# Editing a minibinder against a Pseudomonadota transposase

The target is a transposase from Pseudomonadota, possibly just one domain of it.

Target sequence: MGSTLHSLCAGAWDERQRRGRTWRGLARYAIDGSTLRTSDTPENRQHFGAQVYASGVVASYPQLRLLTLTALATHLVREAVFGEYGKSEMRYARDLLQAVPDHSLTVFDKGFLSADLLLQLQQAGTERHWLIPAKANSKWERLDPHPTDYRVRMKVSPQAREHNPTLPAYWEARAI

Starting binder sequence: MSPGERKILSIKDALARQLGREVILLEIYPIKRKGKRRRQWFARYKVPPKKGKPLILDIIVDD

All structures and outcomes here are computed predictions, not experimental measurements.

## The first helix and the target's His75 to Glu79

Q: What happens when the binder's Lys7 is changed to Ile?

A: The edit is predicted to be neutral. Lys7, in the binder's first helix, only grazes the target's His75 and Val77, while Ile rests against His75. Swapping a flexible, charged side chain for a hydrophobic one adds some packing but no evident advantage, so the starting design remains the baseline.

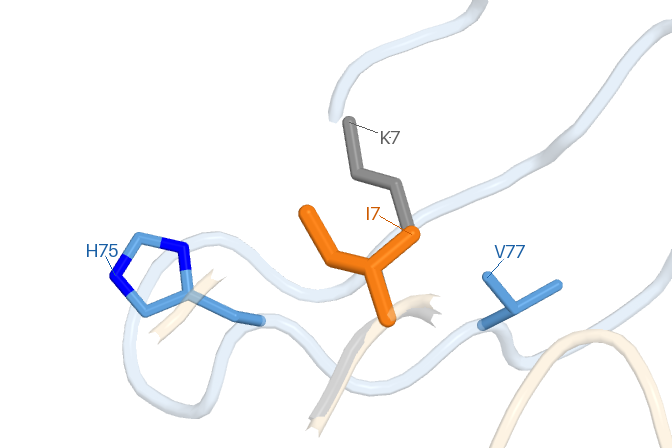
Lys7 to Ile beside the target's His75 and Val77, with the old side chain in gray, the new one in orange and target residues in blue. Here and below, any dashes link polar atoms that lie close in one sampled model; the text follows the consensus of the predictions, so the two can differ.

Q: Further along that helix, what does Arg17 to Lys do?

A: It ranks about level with the baseline and is not kept. Arg17 lightly brushes the target's Val77 and Arg78. Lys forms a salt bridge with the target's Glu79, and the binder's Gln18 gains a hydrogen bond to the backbone of Phe82. Polar contacts must compete with water, which may be why these bring no net gain.

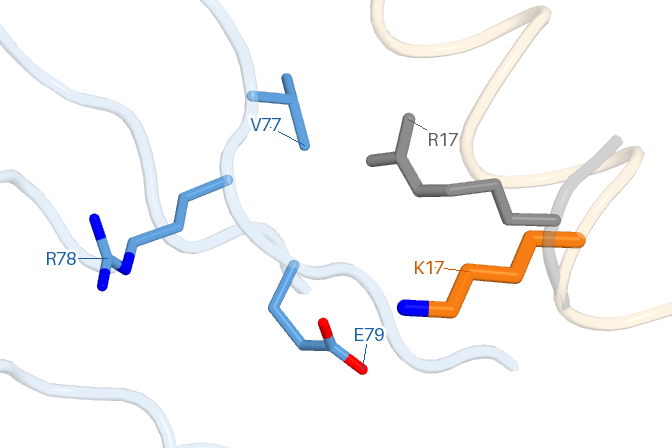
Arg17 to Lys, with the target's Val77, Arg78 and Glu79.

Q: And Arg17 to Ser?

A: This too is predicted to be neutral, and Arg stays. The short Ser makes no lasting contact with the target, giving up Arg's faint ones. Since Arg, Lys and Ser fare alike, position 17 seems to contribute little in this baseline.

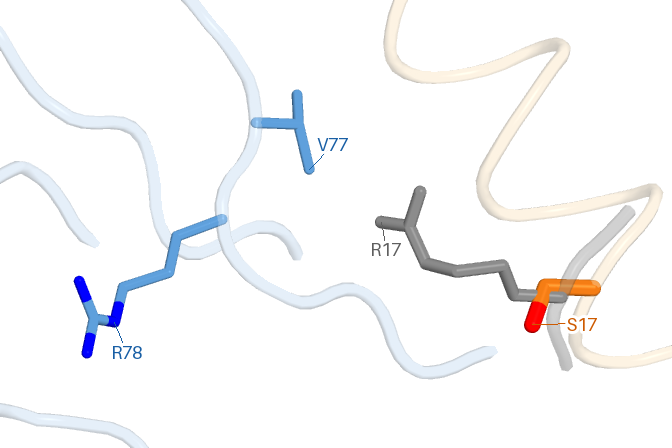
Arg17 to Ser, next to the target's Val77 and Arg78.

## The middle of the helix and the third strand

Q: How does the design respond to Ser10 to Tyr?

A: It ranks worse than the baseline. Ser10, in the first helix, sits against the target's Leu76 and Val77 and hydrogen bonds to the backbone of Val77. With Tyr, the binder has no reliable predicted placement. A large ring probably cannot put its hydroxyl where Ser does, so close to the target's strand.

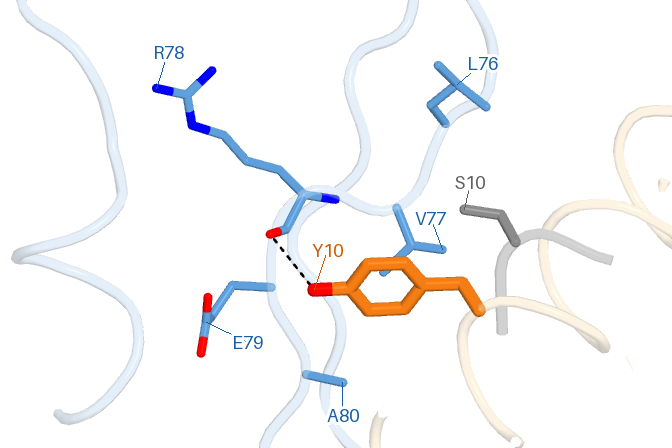
Ser10 to Tyr, with the target's Leu76 through Ala80.

Q: In the binder's third strand, what comes of Leu57 to Ile?

A: The variant scores below the baseline. Leu57 packs against the target's Leu36, and its neighbors Ile56 and Asp58 make backbone hydrogen bonds with the target's Thr38 and Arg37. The Ile variant cannot be positioned with confidence. Ile is as large and hydrophobic as Leu but branches nearer the backbone, so shape may be the issue.

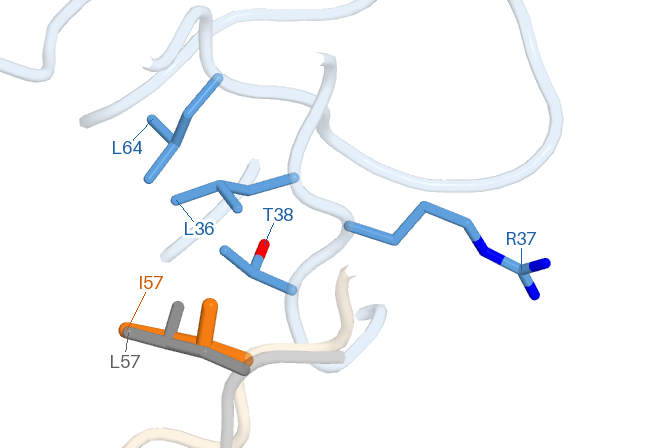
Leu57 to Ile, with the target's Leu36, Arg37, Thr38 and Leu64.

Q: Back in the helix, how does Ser10 to Ala fare?

A: It is a poorer predicted binder. Ser's contacts with the target's Leu76 and Val77 give way to an uncertain arrangement of the two chains. Ala is small and suits helices, so bulk cannot be the whole story here. It lacks Ser's hydroxyl, which points to the hydrogen bond with Val77's backbone as the feature that matters.

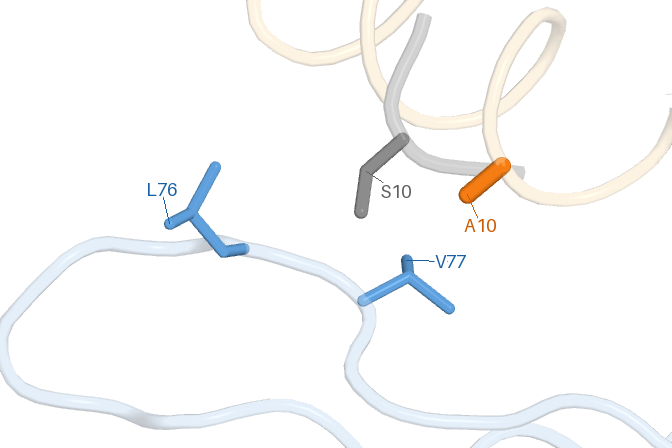
Ser10 to Ala, beside the target's Leu76 and Val77.

Q: Near the end of the helix, what is the effect of Gln18 to Lys?

A: The design ranks higher and becomes the baseline. Gln18 lies against the target's Val81 and Phe82. Lys retains the Phe82 contact, adding a salt bridge to Glu79 and a hydrogen bond to the backbone of Ala80. It plausibly suits the site because its hydrocarbon stem can rest on the ring while its charged tip reaches oxygen atoms nearby.

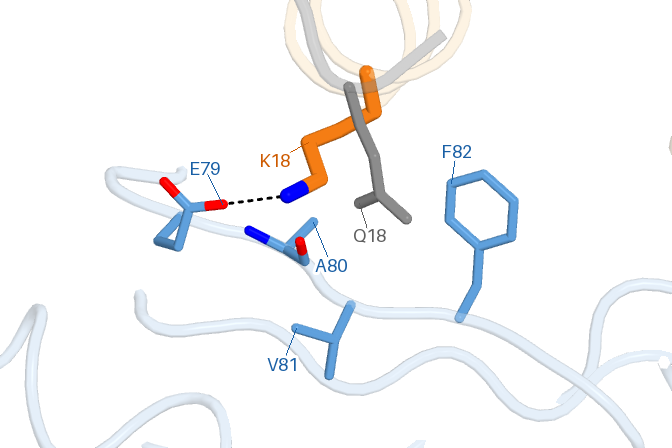
Gln18 to Lys, with the target's Glu79, Ala80, Val81 and Phe82.

## The target's strand surface from Leu36 to Phe82

Q: With Lys18 in place, what does Ile11 to Glu do?

A: The edit is predicted to be strongly deleterious. Ile11 reaches from the binder's helix to the target's Leu66, and with Glu no dependable complex emerges. The likely reason is that a carboxylate pressed against a hydrophobic surface gives up its water and gets little in return.

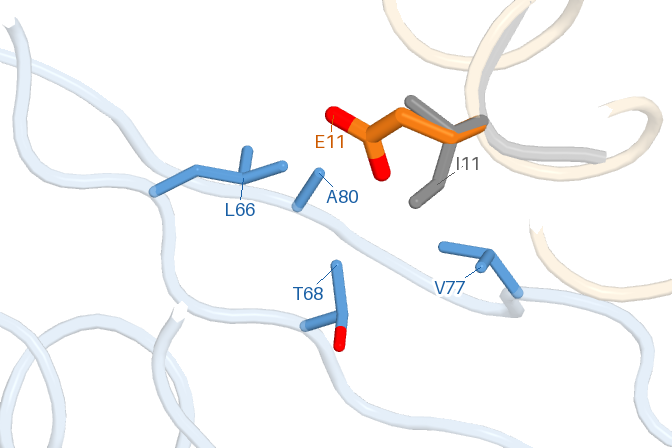
Ile11 to Glu, overlaid on the earlier design's pose, with the target's Leu66, Thr68, Val77 and Ala80.

Q: How about Ile59 to Ala, in the third strand?

A: This variant ranks far below the baseline. Ile59 packs against the target's Ser34 and Leu36, whereas the Ala variant has no well-defined position on the target. A lone methyl group probably leaves Leu36 poorly covered, and Ala is also less inclined than Ile to form a strand.

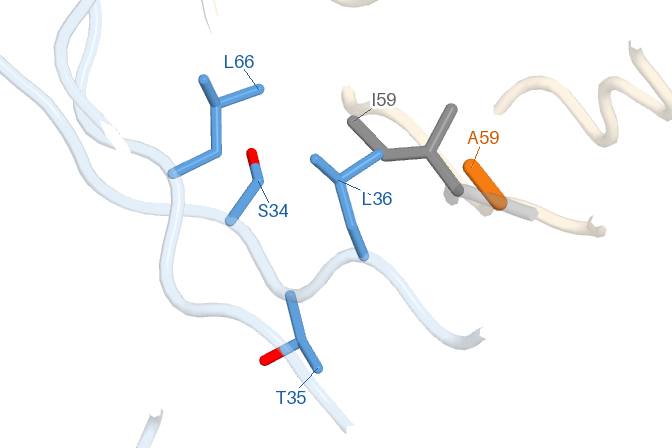
Ile59 to Ala, overlaid on the earlier design's pose, with the target's Ser34, Thr35, Leu36 and Leu66.

Q: What follows from Ala14 to Val, in the helix?

A: The result is a better predicted binder, and Val14 joins Lys18 in the baseline. Ala14 hardly reaches the target's Val77 and Ala80, while Val packs against both and against Glu79, apparently filling spare room.

Other contacts change too. The binder's Ile11 trades the target's Leu66 for Thr68 and Val77, its Arg17 gains a salt bridge to Glu79, and its Lys7 loses one it had been making with Asp32. The benefit may come partly from this resettling.

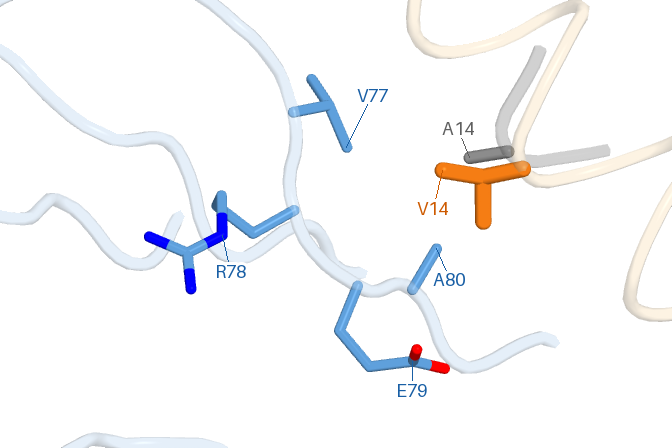
Ala14 to Val, with the target's Val77, Arg78, Glu79 and Ala80.

Q: One residue along, how does Leu15 to Lys turn out?

A: It scores far below the baseline. Leu15 lies against the ring of the target's Phe82, and with Lys the prediction finds no convincing way to seat the binder. Lys is accommodated beside the same ring at position 18, where it finds polar partners. Position 15 presumably offers its charge no such relief.

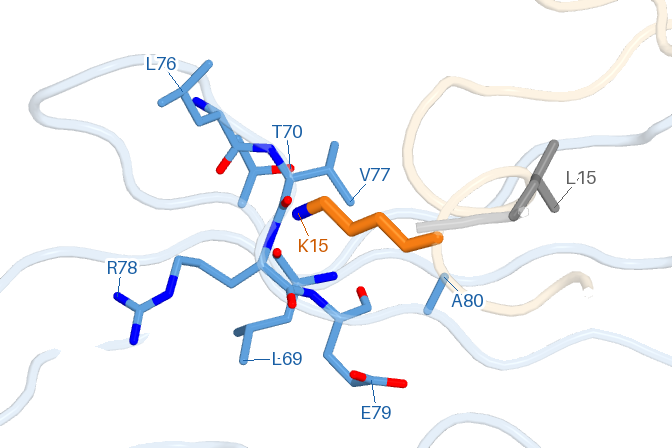
Leu15 to Lys, overlaid on the earlier design's pose, with the target's Leu69, Thr70 and Leu76 through Ala80.

Q: What does Ser10 to Val do to this baseline?

A: The design ranks much lower. Ser10 still touches the target's Leu76 and Val77 and bonds to the Val77 backbone, but the Val variant's placement is uncertain. Tyr, Ala and Val differ widely in size, yet none offers a hydroxyl close to the helix, which is probably what this position needs.

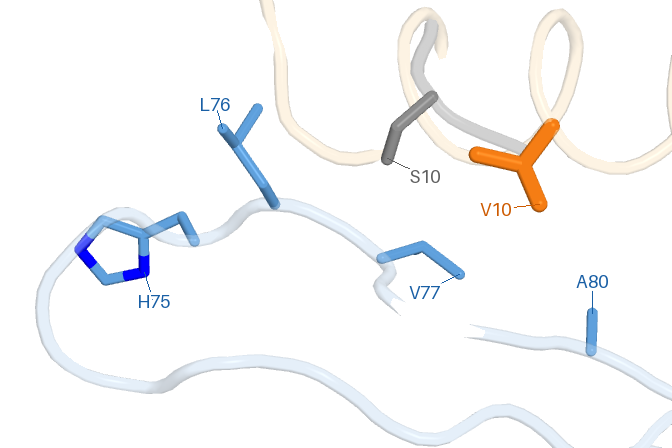
Ser10 to Val, with the target's His75, Leu76, Val77 and Ala80.

## The third strand and the end of the helix

Q: Where does Leu57 to Val leave the design?

A: It is a much poorer predicted binder. In this baseline, Leu57 only skims the target's Leu36, Arg37, Thr38 and Phe48, while Val actually packs against Leu36, so the contacts do not explain the drop. Val and Ile both branch at the first side-chain carbon. That usually suits a strand, but may fit this particular spot badly.

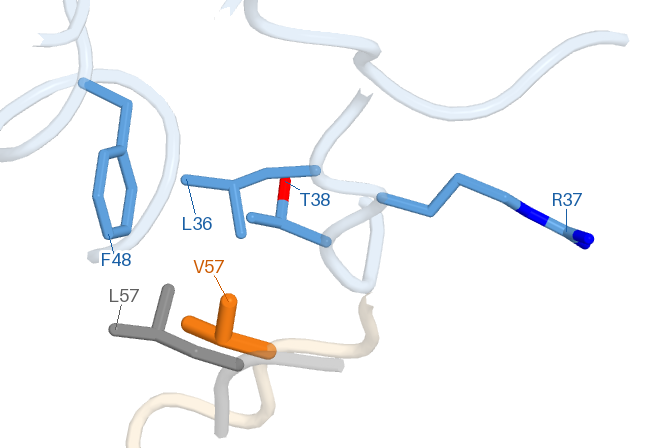
Leu57 to Val, with the target's Leu36, Arg37, Thr38 and Phe48.

Q: And Leu19 to Val, at the helix's far end?

A: The edit is predicted to be deleterious. Leu19 joins the binder's Leu15 and Lys18 around the target's Phe82, but Val keeps no consistent contact with the target. Though still hydrophobic, it is a carbon shorter and seems unable to reach the ring.

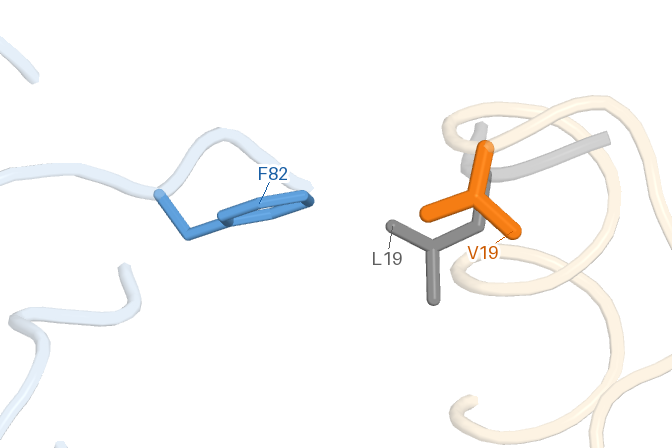
Leu19 to Val, beside the target's Phe82.

Q: What is the effect of Ile59 to Met?

A: The two designs rank about the same, so Ile stays. Ile59 contacts the target's Ser34 and Leu36. Met keeps Leu36 and exchanges Ser34 for Leu66, while the binder's Leu57 settles against Leu36. Taken with the Ala round, this suggests that position 59 needs hydrophobic bulk but allows some freedom of shape.

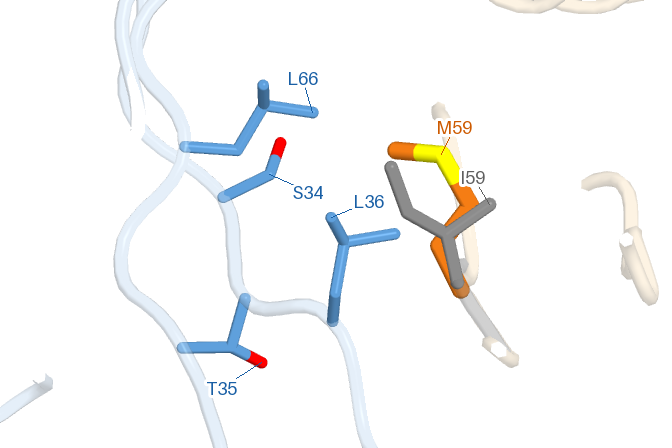
Ile59 to Met, with the target's Ser34, Thr35, Leu36 and Leu66.

## Position 11 and the surface around the target's Val77

Q: How does Ile11 to Leu compare with the baseline?

A: It scores above the baseline and replaces it, carrying Val14 and Lys18 along. Ile11 packs against the target's Thr68 and Val77, and Leu against Val77 alone, so the contacts do not account for the gain. Leu generally favors helices more than Ile does, and it may fit this space with less strain.

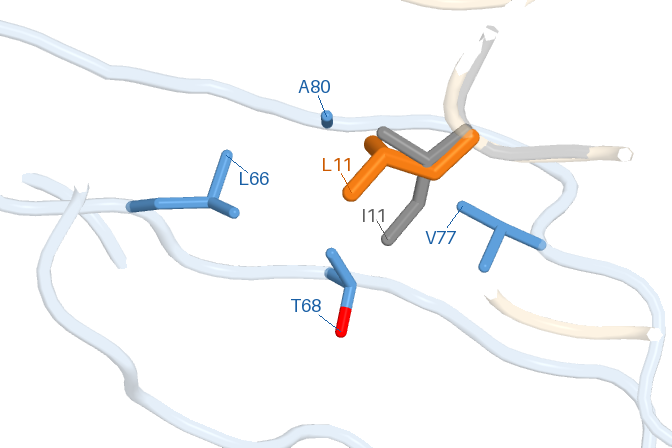
Ile11 to Leu, with the target's Leu66, Thr68, Val77 and Ala80.

Q: From there, what happens with Leu11 to Asn?

A: The variant ranks far worse, and Leu stays. Asn gives up the packing on the target's Val77 and only grazes Leu66 and Thr68. The binder shifts, and its Arg6 loses a hydrogen bond to the backbone of the target's Thr74. Asn resembles Leu in outline, so its polarity, and perhaps its weaker taste for helices, is the likely problem.

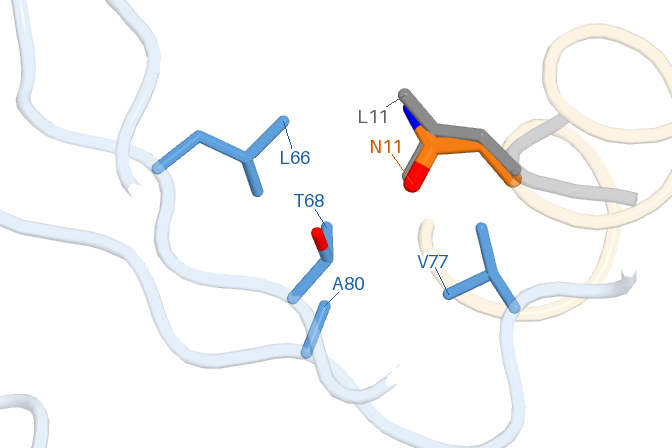
Leu11 to Asn, with the target's Leu66, Thr68, Val77 and Ala80.

Q: What about Leu11 to His?

A: This edit is predicted to be highly deleterious and is not kept. Where Leu rests on the target's Val77, His leaves the binder without a trustworthy predicted position. Its ring is rigid and polar. Together with Glu and Asn, it suggests that this patch is best met by a purely hydrocarbon side chain.

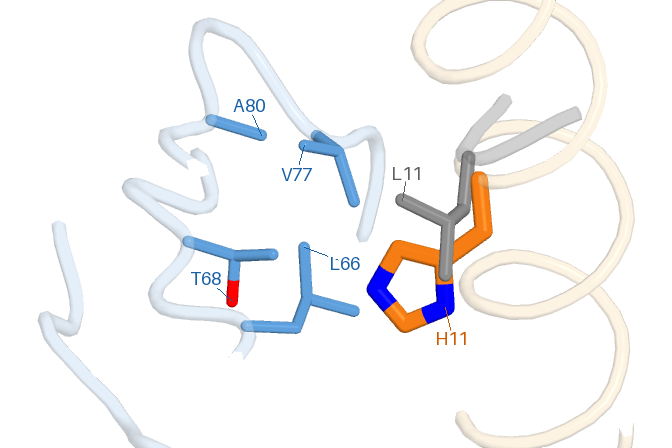
Leu11 to His, with the target's Leu66, Thr68, Val77 and Ala80.

## The whole interface

The best design carries Gln18 to Lys, Ala14 to Val and Ile11 to Leu, all in the first helix. It ranks far above the starting design, and its interface is predicted with confidence.

Final binder sequence: MSPGERKILSLKDVLARKLGREVILLEIYPIKRKGKRRRQWFARYKVPPKKGKPLILDIIVDD

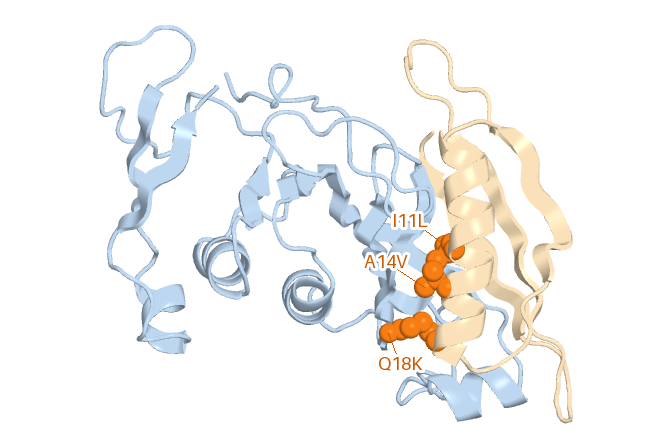
The whole final complex, with the target in pale blue, the binder in pale orange and side chains that differ from the start as orange spheres.

The predictions favor a helix laid along the target's strand from His75 to Phe82. The binder's Pro3, Arg6 and Lys7 meet His75, and Ser10 hydrogen bonds to the backbone of Val77. Hydrophobic side chains follow: Leu11 on Val77, Val14 against Val77, Glu79 and Ala80, and Leu15 and Leu19 on Phe82. Position 18 favors Lys, which in the final model touches Phe82 and bonds to the Ala80 backbone, while Arg17 supplies the salt bridge to Glu79. Positions 7 and 17 tolerated the edits tried in the starting design.

The binder's third strand provides the other part of the interface, with backbone hydrogen bonds to the target's Arg37 and Thr38 and with Leu55 against Phe48. Here the predictions favor Leu at position 57 and a sizable hydrophobic residue, Ile or Met, at position 59 to cover the target's Leu36.

They argue against replacing Ser10, putting polar or charged side chains at position 11 or Lys at 15, shortening the side chains at 19 or 59, and using Ile or Val at 57.